User: What surface does this minibinder cover on its target, the PH domain of Schizosaccharomyces pombe Sin1, a subunit of target of rapamycin complex 2?

Target: TYQEFLVWKRQPVSFMGRHERLLAIDGEYVHIMPSESKNIFETPKTSSIHAGSIILCKQSKKSPCNFKMIVSKNRETKRYDFEVLSALEAAIIVSRIRALMN

Starting binder: NIRRIGIFIIRKLHRRGNKEIAANFNELSLEYQTETSRKSKAEILAEIIAYIKKHPGAFNSILIELLQ

The predicted pose of the binder on its target:
């Protein structure tokens, strides 16, 4: 079942702000998309992450509106840190991604 | 796509500083998208409409934007 969520991708340094994104989950992939098209000189970018490459997805206990996702591909790892508007939404996203990982 | 419409509204509410309204609306919209509620979709939609009517100052200009 296809589902879409409004998320904010956190930067490594907190004062650099947050990037608003759409996170979409289908039966195989997690897609991270721009929330809207902005600039004619930029190519719209969608990151499509196969569920099989996700090695960890976890909701933060300290900050329950936050969750992280760690992706491993070709011996490289990449960490995504996201914030959503509610703890319930974070739990739903994590549960759905974990279901795909299995 | 009704979820995309919901996300548009949530984004505008949040960017305009109506964060509590955005979060509350998001939970209703999410409940409509998912099967985590024992309410019917019609019941959830009625709650969404009622919430919009309760906060006309926050929603009206956003709804006008959607019609354009």
């Amino acid at each position: 079942t296809y589902q879409e969520f409004l998320v904010w991708k956190r930067q490594p340094v907190s004062f650099m702000g947050r990037h608003e994104r759409l996170l979409a989950i289908d039966g195989e992939y997690v897609h991270i998309m721009p929330s809207e098209s902005k600039n004619i000189f930029e190519t719209p970018k969608t990151s499509s992450i196969h569920a099989g490459s996700i090695i960890l997805c976890k909701q933060s206990k300290k900050s329950p509106c936050n969750f992280k996702m760690i992706v491993s591909k070709n011996r490289e790892t990449k960490r995504y840190d996201f914030e959503v508007l509610s703890a319930l939404e974070a739990a739903i996203i994590v549960s759905r991604i974990r279901a795909l990982m299995n | 796509n009704i979820r995309r419409i919901g996300i548009f509204i949530i984004r505008k509410l949040h960017r305009r500083g109506n964060k509590e309204i955005a979060a509350n609306f998001n939970e209703l919209s999410l409940e409509y998208q998912t099967e985590t509620s024992r309410k019917s979709k019609a019941e959830i939609l009625a709650e969404i409409i009622a919430y919009i009517k309760k906060h006309p100052g926050a929603f009206n200009s956003i709804l006008i934007e959607l019609l354009q």

Expert: Its first two helices cover several strands and a neighbouring helix and loops, where hydrophobic side chains lie among glutamates. All structures and binding effects here are computed by a model, not measured.

User: What does T34→Q do in the binder's second helix?

Expert: Predicted affinity increases, and this design becomes the parent, the base for further swaps. Threonine only grazes target Q3, while glutamine also brushes target I92, so its extra reach may help.

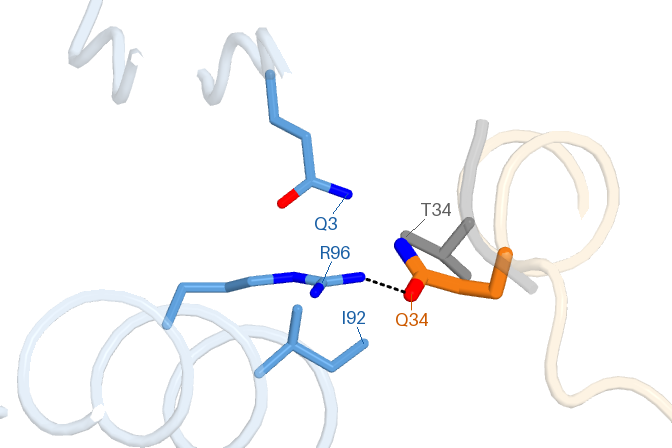
T34→Q beside target Q3, I92 and R96, with the old side chain gray, the new one orange and target residues blue. Each close-up shows one of several predicted models, with close polar atoms joined by dashes; some don't hold up in repeat predictions, and the text doesn't count them.

User: And R3→Q in the first helix?

Expert: Predicted affinity falls sharply. The arginine hydrogen-bonds to the backbone of target E4 and forms a salt bridge with target E89. Losing that charge may matter in this parent, but the new design cannot be placed reliably.

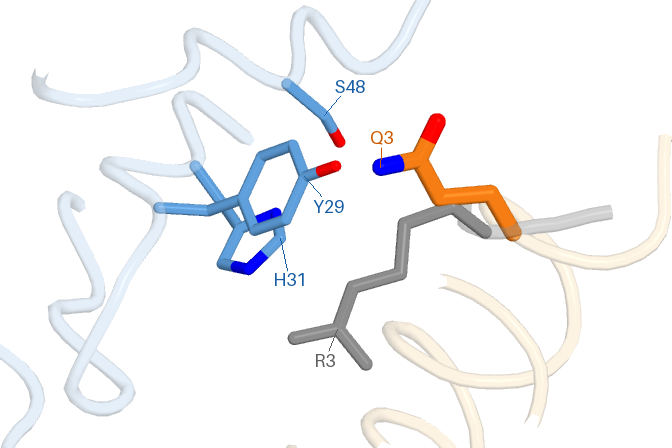
R3→Q with target Y29, H31 and S48, the parent overlaid on the new pose.

User: How about I10→T, E27→V and S40→K together?

Expert: The design scores below the parent. Binder position 10 still skims target L6 and L85, valine 27 brushes target L88 as well as S86, and position 40 makes no lasting contact. Binder Q34 settles against target I92, but binder I7 loses its packing with target F5 and L6. No single swap can be blamed.

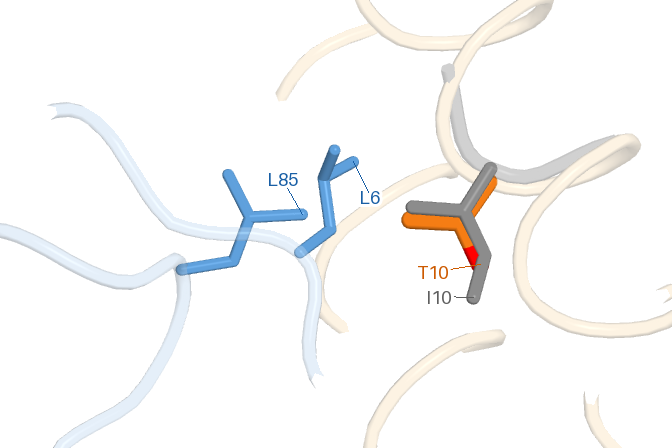
I10→T near target L6 and L85.

User: What happens with I10→W and H14→E?

Expert: It is predicted to bind far more weakly, with no dependable pose. In the parent's first helix, I10 lies lightly against target L6 and L85, and H14 rests on target W8. Added bulk or a charge beside that aromatic ring could be responsible.

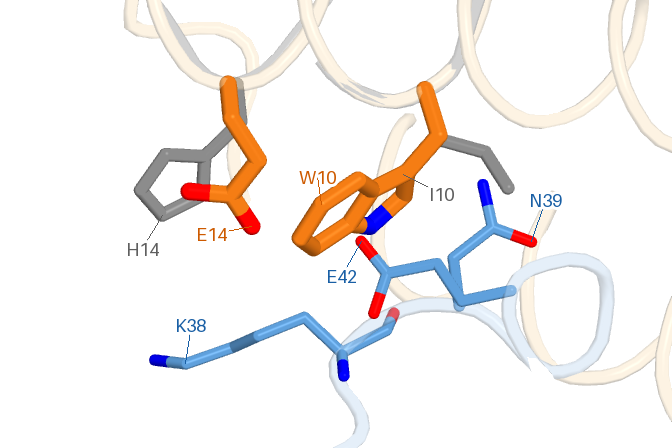
I10→W and H14→E with target K38, N39 and E42, the parent overlaid on the new pose.

User: And A23→K, S37→D and E43→R?

Expert: This design is probably inferior by the score, so the parent stays. In the second helix, lysine 23 packs against target L85 and S86, where alanine hardly reaches L85. Binder positions 37 and 43 stay off the interface, and binder R4 gains hydrogen bonds to target I40 and T43. These added contacts do not explain a decline.

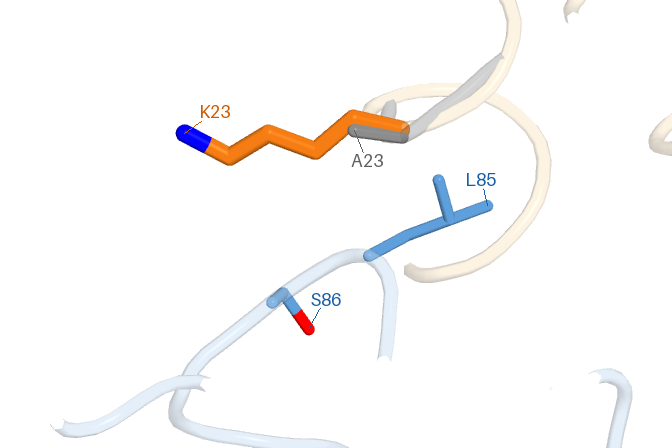
A23→K beside target L85 and S86.

User: What if R3→Q, A23→K and E27→V are combined?

Expert: Predicted affinity rises, and all three carry forward. Binder Q3 gives up the salt bridge to target E89, but hydrogen-bonds to the backbone of target Y2 as well as E4 and packs against target Q3. Binder K23 and V27 add glancing contacts with target S86 and L88, respectively. Binder L30 gains packing against target L88 and I92, and binder Q33 bonds to target Q3, although binder I7 loosens from target F5 and L6.

Each swap also appears in an earlier design that fails to displace its parent, so their effects seem to depend on context.

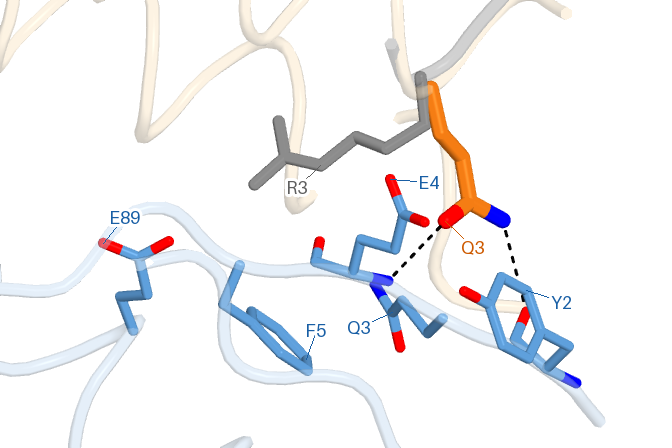
R3→Q among target Y2, Q3, E4, F5 and E89.

User: What about I10→T with E31→L?

Expert: Predicted affinity decreases greatly. In the parent, I10 grazes target L6 and L85, and E31 grazes target L88. The new placement is too uncertain for contacts to explain the drop.

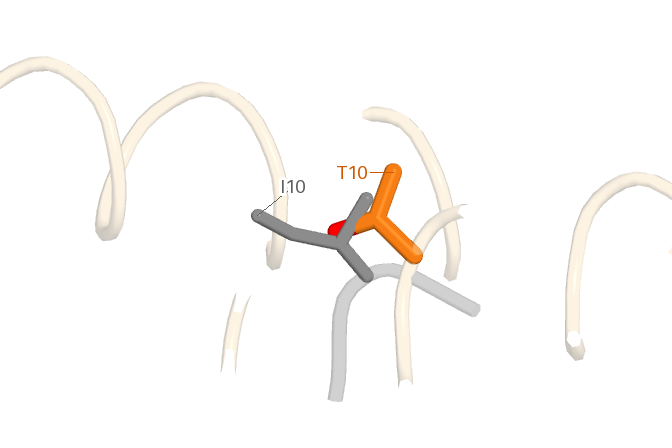
I10→T, with the parent overlaid on the new pose.

User: And E31→L with S40→K?

Expert: This design is predicted to bind more tightly and becomes the parent. Leucine 31, in the second helix, packs against target L88, which glutamate scarcely reaches. Lysine 40, in the third helix, has no stable target contact, so the hydrophobic pairing is the likelier cause, though it is not isolated. The result also casts suspicion on I10→T in the previous design, threonine being more polar and less suited to helices.

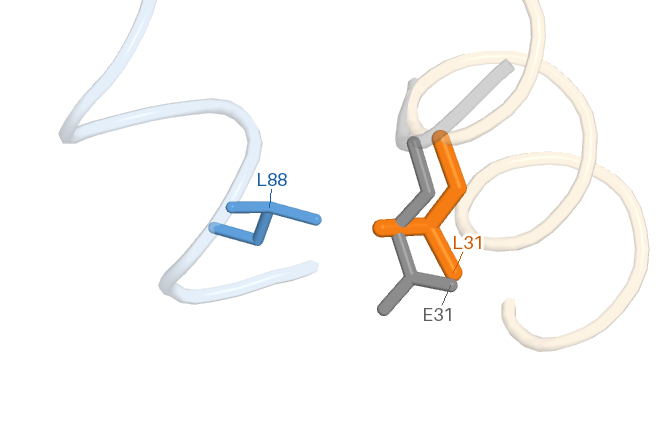
E31→L beside target L88.

User: What does L31→K do there?

Expert: Predicted affinity is essentially unchanged, and leucine stays. Lysine only brushes target L88. Meanwhile, binder R4 leaves target E4 for hydrogen bonds with target K38 and N39, and binder Q3 loses its bond to target Y2. Leucine's packing therefore looks dispensable, and removing the glutamate may matter more.

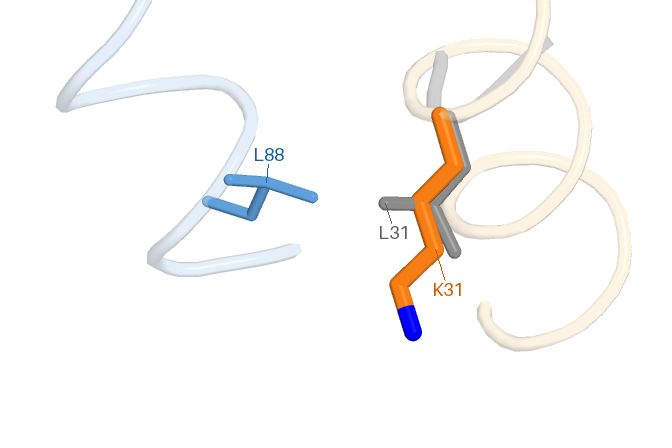
L31→K beside target L88.

User: How do Q3→I and K23→W fare?

Expert: The design scores far below the parent and has no trustworthy pose. Isoleucine cannot offer glutamine's side-chain hydrogen bonding near target Y2 and E4, and tryptophan may be too bulky where lysine lies against target L85. Either could account for it.

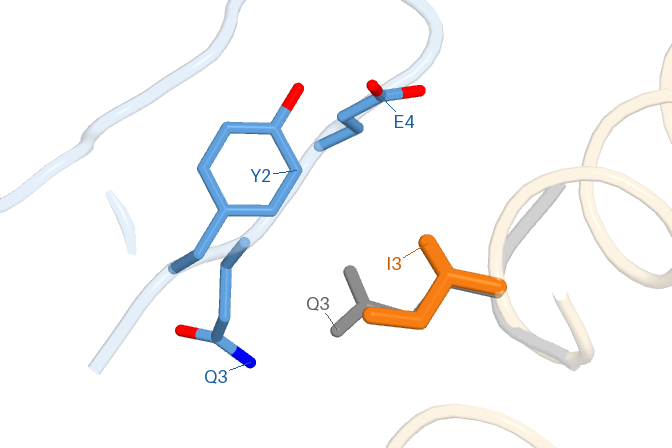
Q3→I near target Y2, Q3 and E4.

User: And H14→Y with N24→D?

Expert: It scores about level with the parent, so neither swap is kept. Tyrosine preserves histidine's packing against target W8, reaches target L85 and hydrogen-bonds to target R18. Binder position 24 stays clear of the target. Binder I7 regains target F5, while binder Q33 loses its bond to target Q3. A better-connected side chain need not improve the whole design.

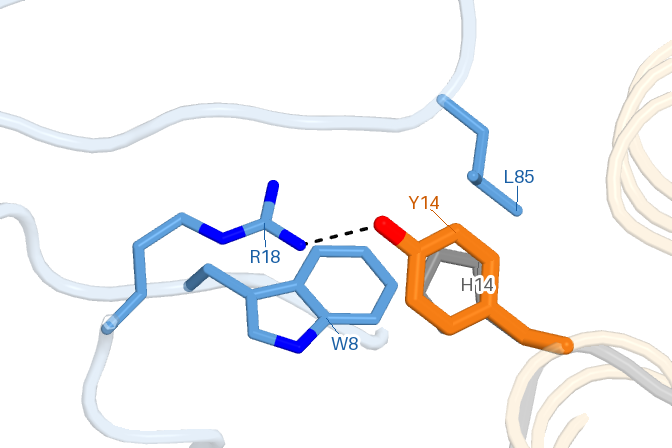
H14→Y among target W8, R18 and L85.

User: What about Q3→H alone?

Expert: Predicted affinity falls. Histidine keeps the backbone bond to target E4 but loses the one to Y2, and its packing shifts from target Q3 to E4. Binder R11 gains a bond to target S35. Glutamine's flexible amide seems better at spanning the backbone here.

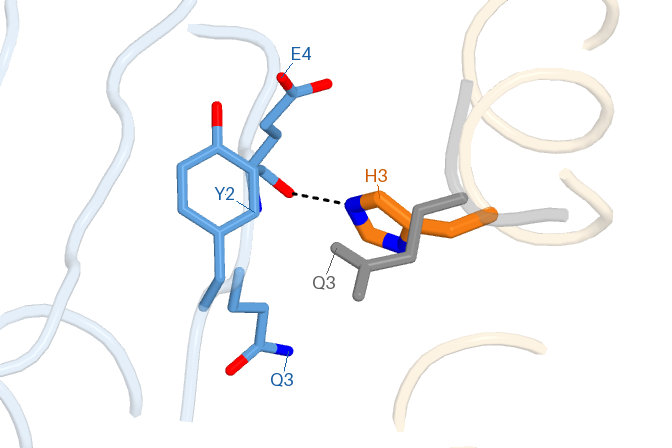
Q3→H beside target Y2, Q3 and E4.

User: And Q3→N, I7→T and K39→T?

Expert: That design is inferior by the score. The shorter asparagine bonds to the backbone of target E4 but misses Y2. Threonine 7 only skims target E4, L6 and L22, where isoleucine packs, and binder position 39 remains off the interface. Lost reach and lost hydrophobic bulk are both plausible causes.

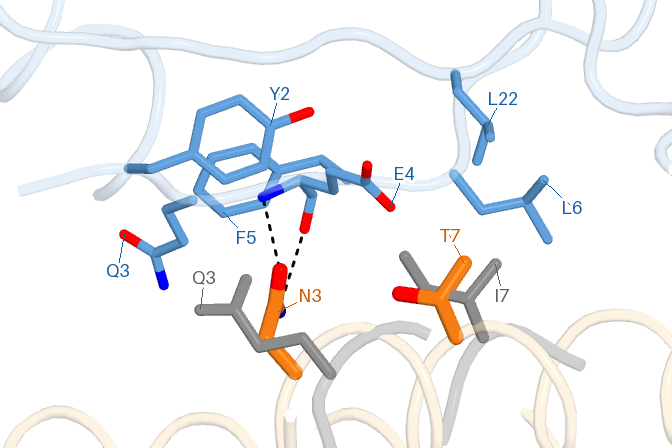
Q3→N and I7→T with target Y2, Q3, E4, F5, L6 and L22.

User: What do Q3→R and I7→R give?

Expert: Predicted affinity decreases steeply. Arginine 3 merely grazes target Y2 and Q3, without glutamine's backbone bonds. Arginine 7 forms a salt bridge with target E4 and still meets L22, but no longer packs against L6. Binder R4 and R15 lose their salt bridges to target E4 and E20, respectively, so the added charges may disrupt existing pairings.

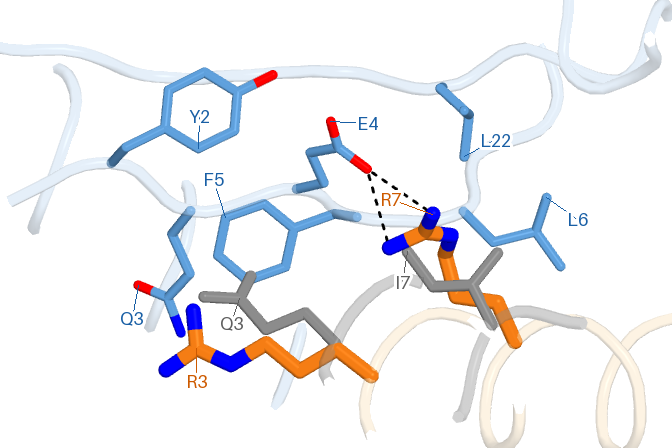
Q3→R and I7→R with target Y2, Q3, E4, F5, L6 and L22.

User: And R11→N, K23→W and L66→I?

Expert: It is predicted to bind much more weakly, and its placement is unresolved. The parent's R11 lies against target E20 and E36 and bonds to the backbone of target S35, a span asparagine probably cannot cover. Tryptophan again replaces the lysine on target L85, while binder L66, in the fourth helix, has no lasting contact to lose. Their effects cannot be separated.

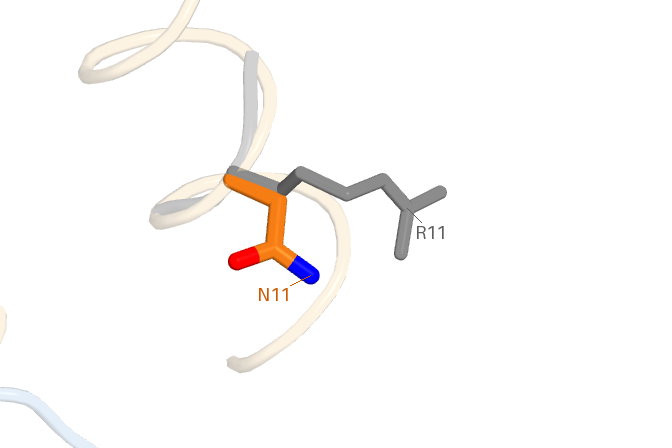
R11→N, with the parent overlaid on the new pose.

User: Which design is best overall?

Expert: The one carrying R3→Q, A23→K, E27→V, E31→L, T34→Q and S40→K. It scores far above the start, with a confidently predicted interface.

Its sequence: NIQRIGIFIIRKLHRRGNKEIAKNFNVLSLLYQQETSRKKKAEILAEIIAYIKKHPGAFNSILIELLQ

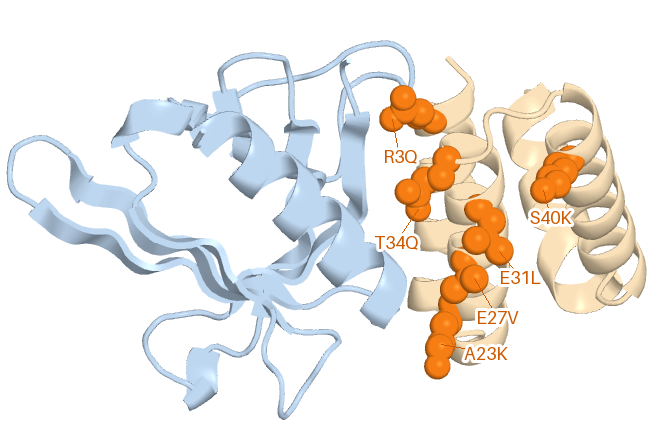
The whole final complex, with the target pale blue, the binder pale orange and side chains that differ from the start as orange spheres.

User: What does this target want from a binder?

Expert: Along the binder's first helix, the predictions favor glutamine 3 against the backbone of target Y2 and E4, at least alongside binder K23 and V27. They also favor keeping hydrophobic I7 on target L6 and L22, a ring at position 14 on target W8, and arginines 4, 11 and 15 facing target E4, E20 and E36, though none of these is tested alone.

On the second helix, the favored design places K23 and N26 on target L85, with N26 also bonding to target E89 and Q33 to target Q3. Binder L30, L31 and Q34 cover the hydrophobic patch at target L88 and I92, and lysine serves about as well at position 31.

The predictions argue against histidine at binder position 3. Less directly, from combined swaps, they disfavor polar or charged replacements for binder I7, threonine or tryptophan at 10, a short side chain at 11, glutamate at 14 and tryptophan at 23.